Client: The target is a bacterial putative pterin-4-alpha-carbinolamine dehydratase.

Target sequence: MNPLSSEQIAQQLGTLADGWEYADGKISKTYRFDDYYQTMAFVNAAAWVSHREDHHPDLEVGYNQCRVRYHTHDVNGLSENDFICAAKIDALLSL

Starting minibinder: QNYSSYKVLKLLESEGPEDKLFEGVVDFILSRARSMLEKGKGDPEELLDFLEELKKIVAGGKNAKKLIKKIKKFQKEVEKKAQ

Co-folded model of the target and the binder:
Amino acid sequence: MNPLSSEQIAQQLGTLADGWEYADGKISKTYRFDDYYQTMAFVNAAAWVSHREDHHPDLEVGYNQCRVRYHTHDVNGLSENDFICAAKIDALLSL
Amino acid sequence: QNYSSYKVLKLLESEGPEDKLFEGVVDFILSRARSMLEKGKGDPEELLDFLEELKKIVAGGKNAKKLIKKIKKFQKEVEKKAQ
Repeated sequence: MNPLSSEQIAQQLGTLADGWEYADGKISKTYRFDDYYQTMAFVNAAAWVSHREDHHPDLEVGYNQCRVRYHTHDVNGLSENDFICAAKIDALLSL
Repeated sequence: QNYSSYKVLKLLESEGPEDKLFEGVVDFILSRARSMLEKGKGDPEELLDFLEELKKIVAGGKNAKKLIKKIKKFQKEVEKKAQ
């Protein structure tokens, strides 16, 4: 299995909602909330997506924000699954 | 318009209404909707339509009665503010 090329990464980023960035072999986005309870509720929902997809991001959780970072260890880089999961995390907020 | 509001519903349908984390996902969604209502954002009638569809999804899973009761309670709150 091979990681996505730089061209493939750029193309996939173009399909995601605003706020996803590519750096250091990973894609990441920071979500902001009104308070800690809403932030942790998001963390629970993100955990649900991660569990169902069997693909887990790194999370950096603050009192009113959460940074979500995806990569695929098996390819030492990014795979299509990173972008599929990123889109599903964004869908949690589509209200 | 309605299609963008329904992305979360499609996600819930595709992943399925199951396991110990799902009630928390519904709570997250309701919390966001309540925040919108309190801030006077969005169309209350569209929110009511959304909540009706959400009930159909949760009816197929565990704790359906509990979740439907929560959703119905919030629908009444939305109806009061939509007048």

Consultant: Every structure, gain, loss and neutral effect here is computed rather than measured.

Client: How does the binder fare with Ser4Asn + Val8Gly + Arg32Ala?

Consultant: On the target, Ser94 is grazed by binder Ser4 and shares a backbone hydrogen bond with Val8, while binder Arg32 packs against and hydrogen-bonds to Leu93. Predicted affinity decreases sharply, and no reliable binding mode emerges. Glycine may loosen the first helix, but the three effects cannot be separated.

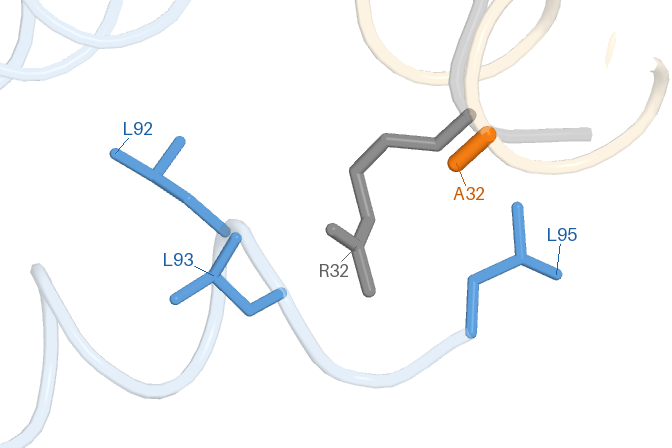
Arg32Ala is overlaid on the earlier pose near target Leu92, Leu93 and Leu95, with the old side chain gray, the new orange and the target blue. Only one of the repeated predictions is pictured each time, with dashes for its possible hydrogen bonds; a bond that most other predictions lack is treated as absent in the text.

Client: What about Leu21Val + Val25Glu + Lys39Leu?

Consultant: In the binder's second helix, Leu21 contacts target Asn44, Ala47 and Trp48, Val25 meets target Ala45 and Trp48, and Lys39 salt-bridges to target Asp34. This candidate underperforms badly in silico and cannot be placed with confidence. Burying glutamate against a nonpolar patch is one plausible cause. The starting design stays.

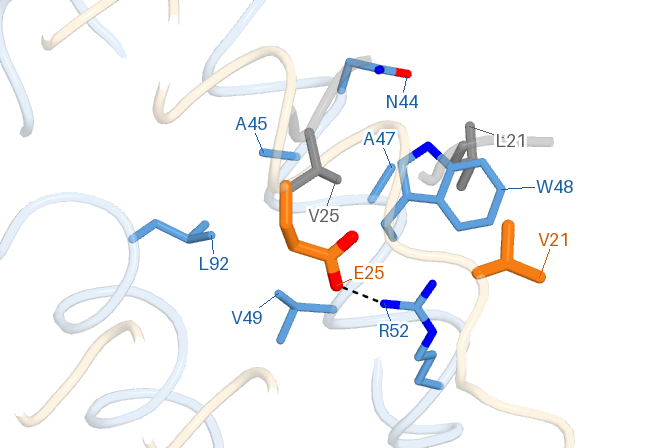
Val25Glu and Leu21Val are shown with target Asn44, Ala45, Ala47 and Trp48.

Client: And Pro17Thr?

Consultant: Pro17 lies in the loop between the binder's first two helices, without lasting target contact. The modelled interface improves, so this becomes the best design so far. Threonine makes no steady contact either, but binder Asp19 now meets target Trp48 and Arg52, while binder Glu18 leaves that arginine. Removing proline may let the loop settle differently.

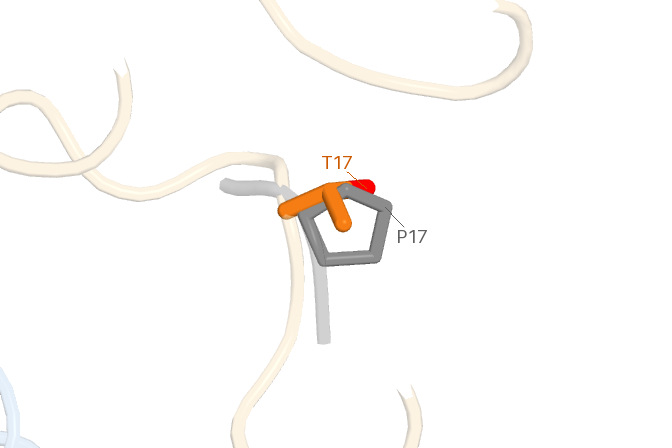
Pro17Thr is shown with no target residue close enough to draw.

Client: What does Leu21Asp do?

Consultant: Leu21 rests on target Ala47 and Trp48, with a backbone hydrogen bond to Asn44. The substitution is predicted to be harmful and is dropped. Aspartate only grazes Trp48, and binder Asp19 loses target Arg52. A short, charged side chain probably cannot replace leucine's hydrophobic cover.

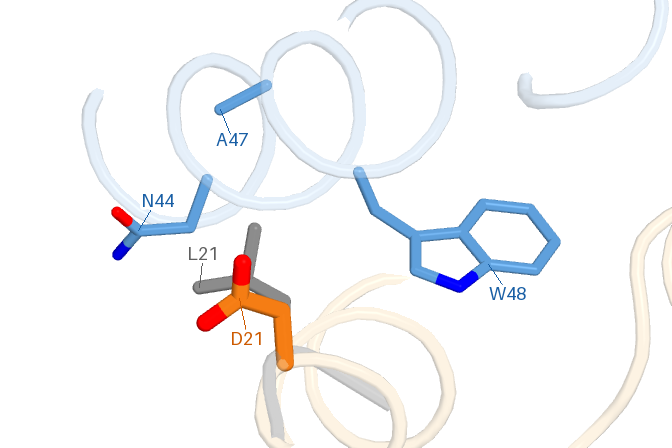
Leu21Asp appears beside target Asn44, Ala47 and Trp48.

Client: How about Val8Leu?

Consultant: Val8, in the first helix, touches target Ala91 and Leu92 and has its backbone bond to Ser94. Predicted affinity increases, and leucine is kept. It retains the Leu92 and Ser94 contacts, while binder Tyr3 reaches target Leu95 and binder Gly16 gains a backbone bond to target Trp48. Leucine's stronger helical preference may help.

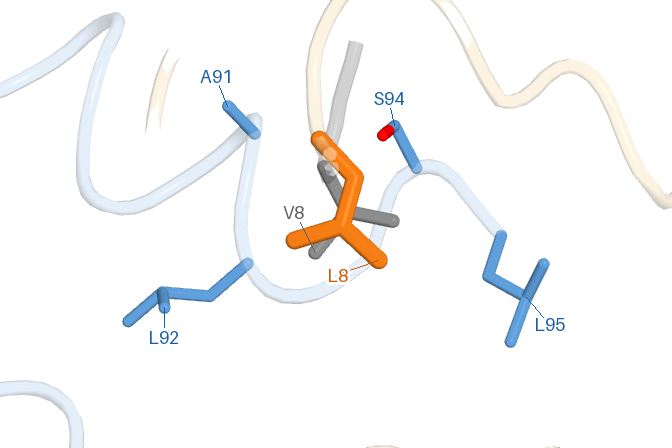
Val8Leu is shown with target Ala91, Leu92, Ser94 and Leu95.

Client: What happens with Glu15Ser?

Consultant: Glu15, ending the first helix, lies against target Trp48, Arg52 and the like-charged Glu53, and salt-bridges to Lys88. The change is predicted to be harmless, though it is not adopted. Serine keeps a backbone bond to Arg52 and adds another hydrogen bond there. That, with less repulsion, may offset the lost packing and salt bridge.

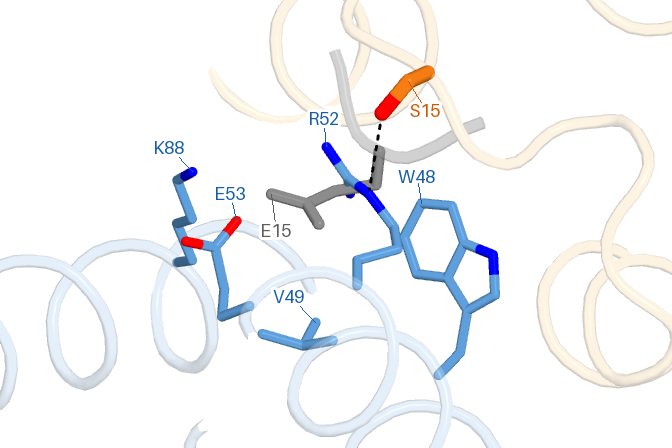
Glu15Ser appears with target Trp48, Arg52, Glu53 and Lys88.

Client: And Gly16Gln?

Consultant: This loop glycine has a backbone hydrogen bond to target Trp48. The modelled interface deteriorates severely, so glycine stays. Glutamine finds no steady partner, and binder Glu15 loses its hold on target Trp48 and Arg52. The turn may need backbone angles that glycine adopts most easily.

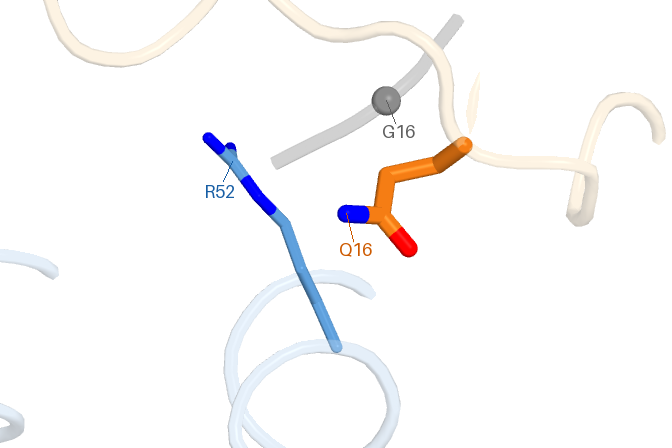
Gly16Gln is shown near target Arg52.

Client: What about Phe28Leu?

Consultant: Phe28, on the second helix, sits among target Phe33, Ala41, Phe42, Ala45, Leu92 and Leu93. Leucine is predicted to destabilize the complex and is set aside. It reaches only Ala41, Phe42 and Leu93, suggesting that it underfills a pocket suited to an aromatic ring.

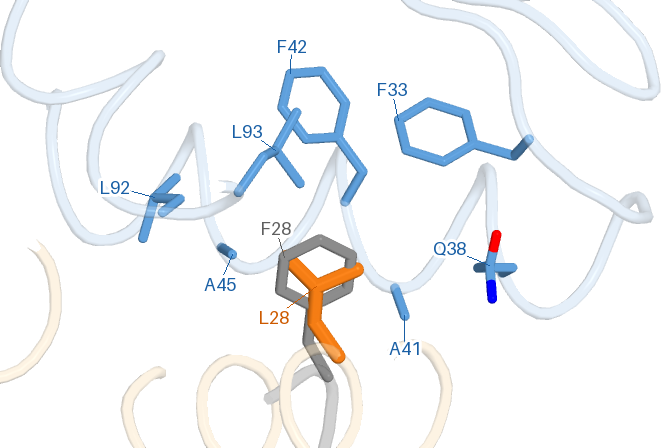
Phe28Leu appears among target Phe33, Ala41, Phe42, Ala45, Leu92 and Leu93.

Client: How does Ser4Arg do?

Consultant: Ser4, just before the first helix, brushes target Ser94 and Leu95. The candidate outperforms the best design so far in silico and replaces it. Arginine forms a backbone hydrogen bond to Ser94, perhaps anchoring this end. Binder Ser35 also bonds to target Gln38, although binder Tyr3 releases target Leu95.

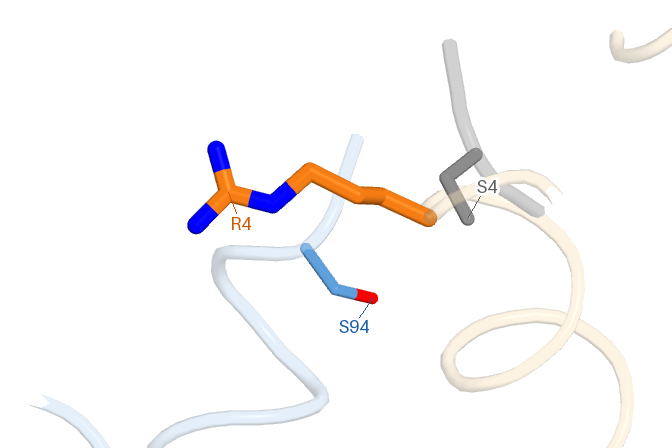
Ser4Arg is shown beside target Ser94.

Client: And Ser14Glu + Glu15Leu + Lys39His?

Consultant: Ser14 has no steady partner, Glu15 meets target Trp48, Arg52, Glu53 and Lys88, and Lys39 pairs with target Asp34. Together the substitutions are predicted to stabilize the complex, and all carry forward. Leu15 covers target Trp48, Val49 and Arg52, Glu14 takes over the salt bridge to target Lys88 despite nearby Glu53, and His39 only skims target Asp34. Dividing packing and charge pairing between neighbours may help, but no single substitution can be credited.

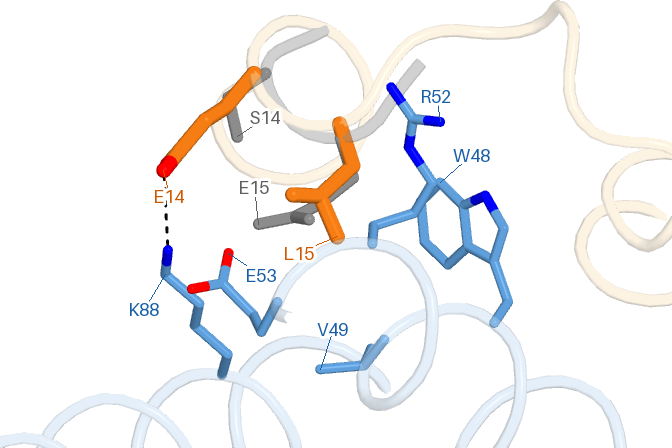
Glu15Leu and Ser14Glu appear with target Trp48, Val49, Arg52, Glu53 and Lys88.

Client: What of Leu21Ala + Ile29Ser + Phe50Trp?

Consultant: Leu21 covers target Ala47 and Trp48. Ile29 grazes target Leu95, against which the binder's third helix sets Phe50. Predicted affinity decreases steeply, with no dependable bound arrangement, and the set is discarded. Lost hydrophobic contact or a disturbed binder core could be responsible.

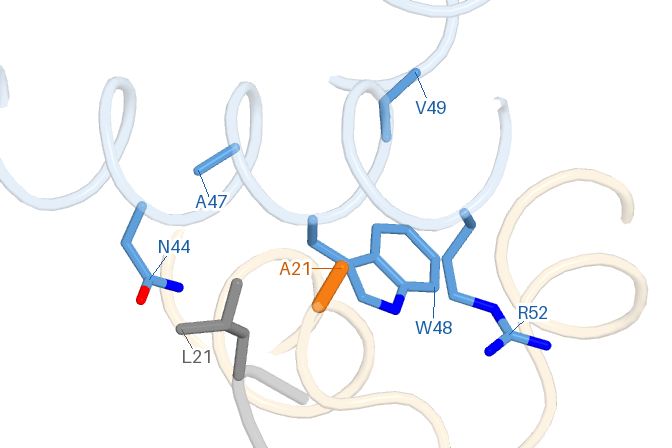
Leu21Ala is overlaid on the earlier pose near target Asn44, Ala47 and Trp48.

Client: How about Ser5Gln + Phe22Met + Phe28Met?

Consultant: Ser5 skims target Ser94 and Leu95, Phe22 leans on target Trp48, and Phe28 fills its pocket. The combination underperforms in silico and is dropped. Gln5 and Met22 keep those contacts, but Met28 misses target Phe33, Phe42 and Leu93. As with leucine there, the missing ring is a likely cause, though not isolated here.

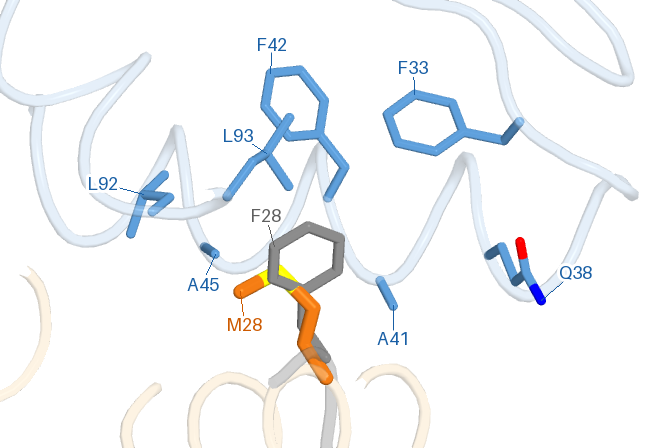
Phe28Met is shown among target Phe33, Ala41, Phe42, Ala45, Leu92 and Leu93.

Client: And Leu8Ile + Leu15Ser + Glu38Lys?

Consultant: Leu8 contacts target Leu92 and Ser94, Leu15 covers target Trp48, Val49 and Arg52, and Glu38 has no lasting contact. The set is predicted to be very harmful and is not kept. Ile8 preserves its contacts, but Ser15 loses packing against target Val49 and Arg52, and binder Glu14 loses its bridge to target Lys88. Serine earlier matched glutamate at position 15, so the cost may reflect losing leucine, or the accompanying substitutions.

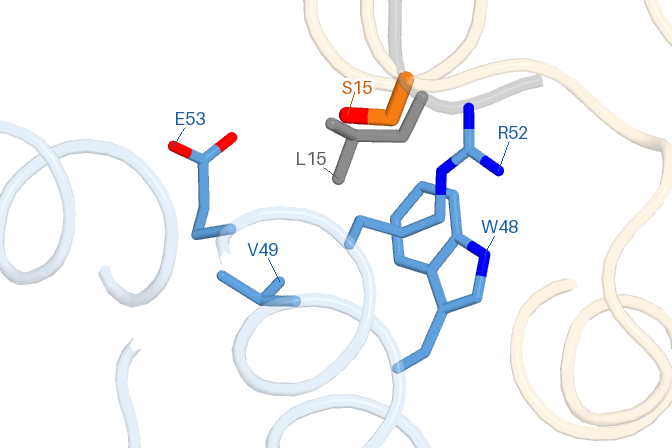
Leu15Ser appears with target Trp48, Val49, Arg52 and Glu53.

Client: What does Ser35His do?

Consultant: Ser35, on the second helix, now hydrogen-bonds to target Asp34. Predicted affinity is essentially unchanged, and serine stays. Histidine bonds to the same partner, so either polar group seems adequate, although binder Phe28 loses touch with target Phe33.

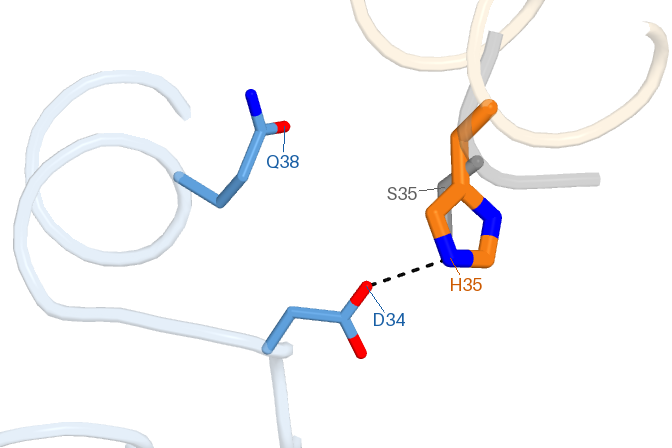
Ser35His is shown beside target Asp34 and Gln38.

Client: What about Gly24Pro?

Consultant: Gly24, within the second helix, lightly touches target Asn44. Proline is predicted to destabilize the complex greatly and is rejected. It presses against Asn44, while binder Leu21 loses its backbone bond to that residue. Lacking an amide hydrogen, proline probably distorts the helix.

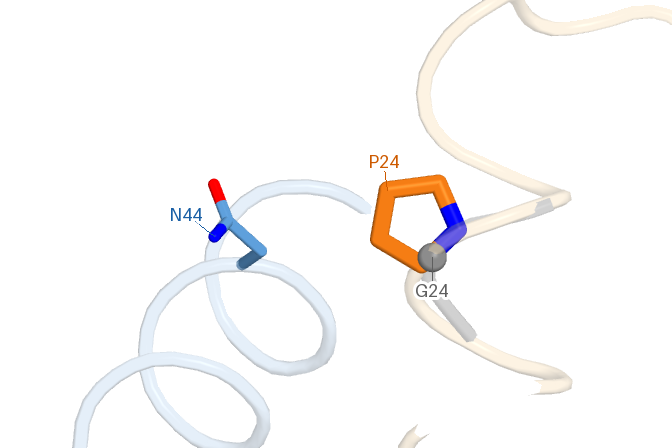
Gly24Pro appears next to target Asn44.

Client: And Leu8Val + Glu14Ser + His39Lys?

Consultant: These restore starting residues where Leu8 meets target Leu92 and Ser94, Glu14 pairs with target Lys88, and His39 brushes target Asp34. The modelled interface deteriorates, so none is adopted. The Leu92 packing and Lys88 bridge vanish, and lysine does not recover its Asp34 bridge. Either loss could contribute.

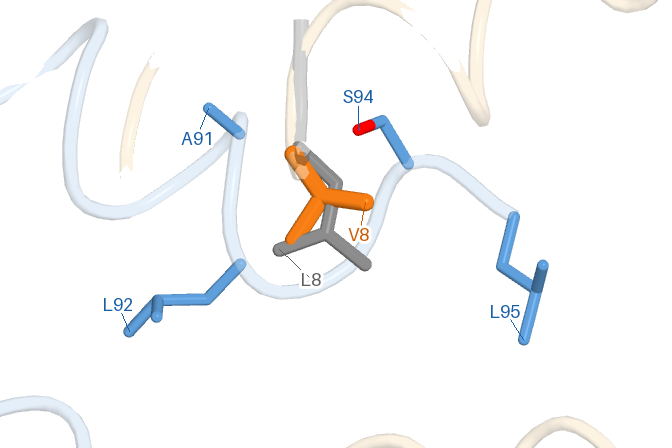
Leu8Val is shown with target Ala91, Leu92, Ser94 and Leu95.

Client: How does Gly16Asp fare?

Consultant: Gly16 now only grazes target Trp48. Predicted affinity decreases, and glycine remains. Aspartate makes no lasting contact, and binder Leu15 loses target Val49 and Arg52. As with glutamine, a side chain here seems to dislodge its neighbour.

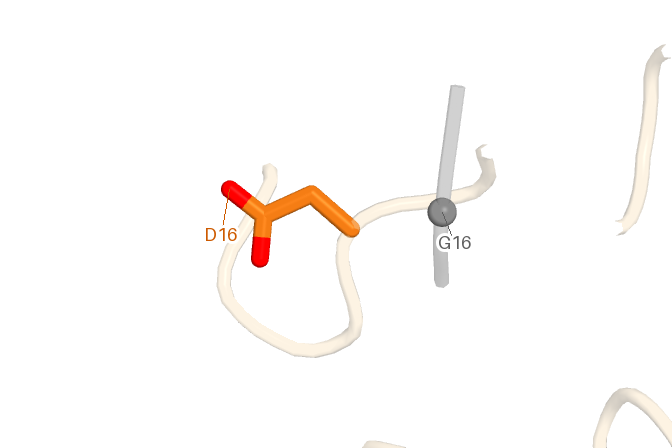
Gly16Asp is shown with no target residue within drawing range.

Client: Which design is best overall?

Consultant: The one carrying Ser4Arg + Val8Leu + Ser14Glu + Glu15Leu + Pro17Thr + Lys39His. It far outperforms the start in silico, with a confidently predicted interface.

Final sequence: QNYRSYKLLKLLEELGTEDKLFEGVVDFILSRARSMLEHGKGDPEELLDFLEELKKIVAGGKNAKKLIKKIKKFQKEVEKKAQ

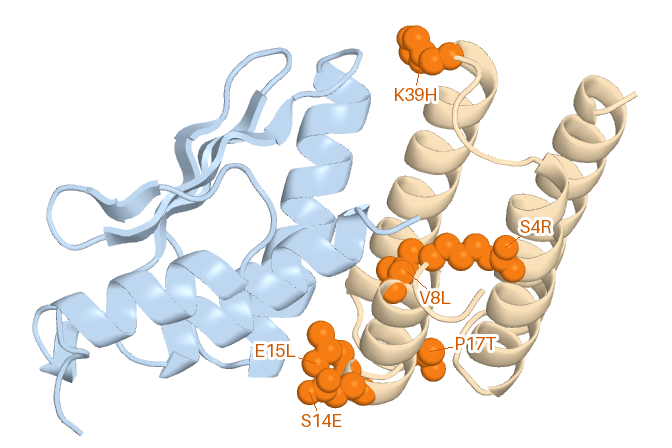
The whole final complex shows the target in pale blue, the binder in pale orange and side chains differing from the start as orange spheres.

Client: What does this target want from a binder?

Consultant: The predictions favor hydrophobic cover around target Trp48, supplied by binder Leu11, Leu12, Leu15, Leu21, Phe22 and Val25. They also favor an aromatic ring at binder position 28, in the pocket lined by target Phe33 and Phe42, and leucine at 8 against target Leu92. At the rim, the preferred design has Arg4 near target Ser94, Glu14 paired with target Lys88, and a hydrogen-bonding group at 35 facing target Asp34. In the binder's loop, the models prefer glycine at 16 and threonine over proline at 17. They argue against charge at 21 and possibly 25, smaller side chains at 28, and proline at helical position 24.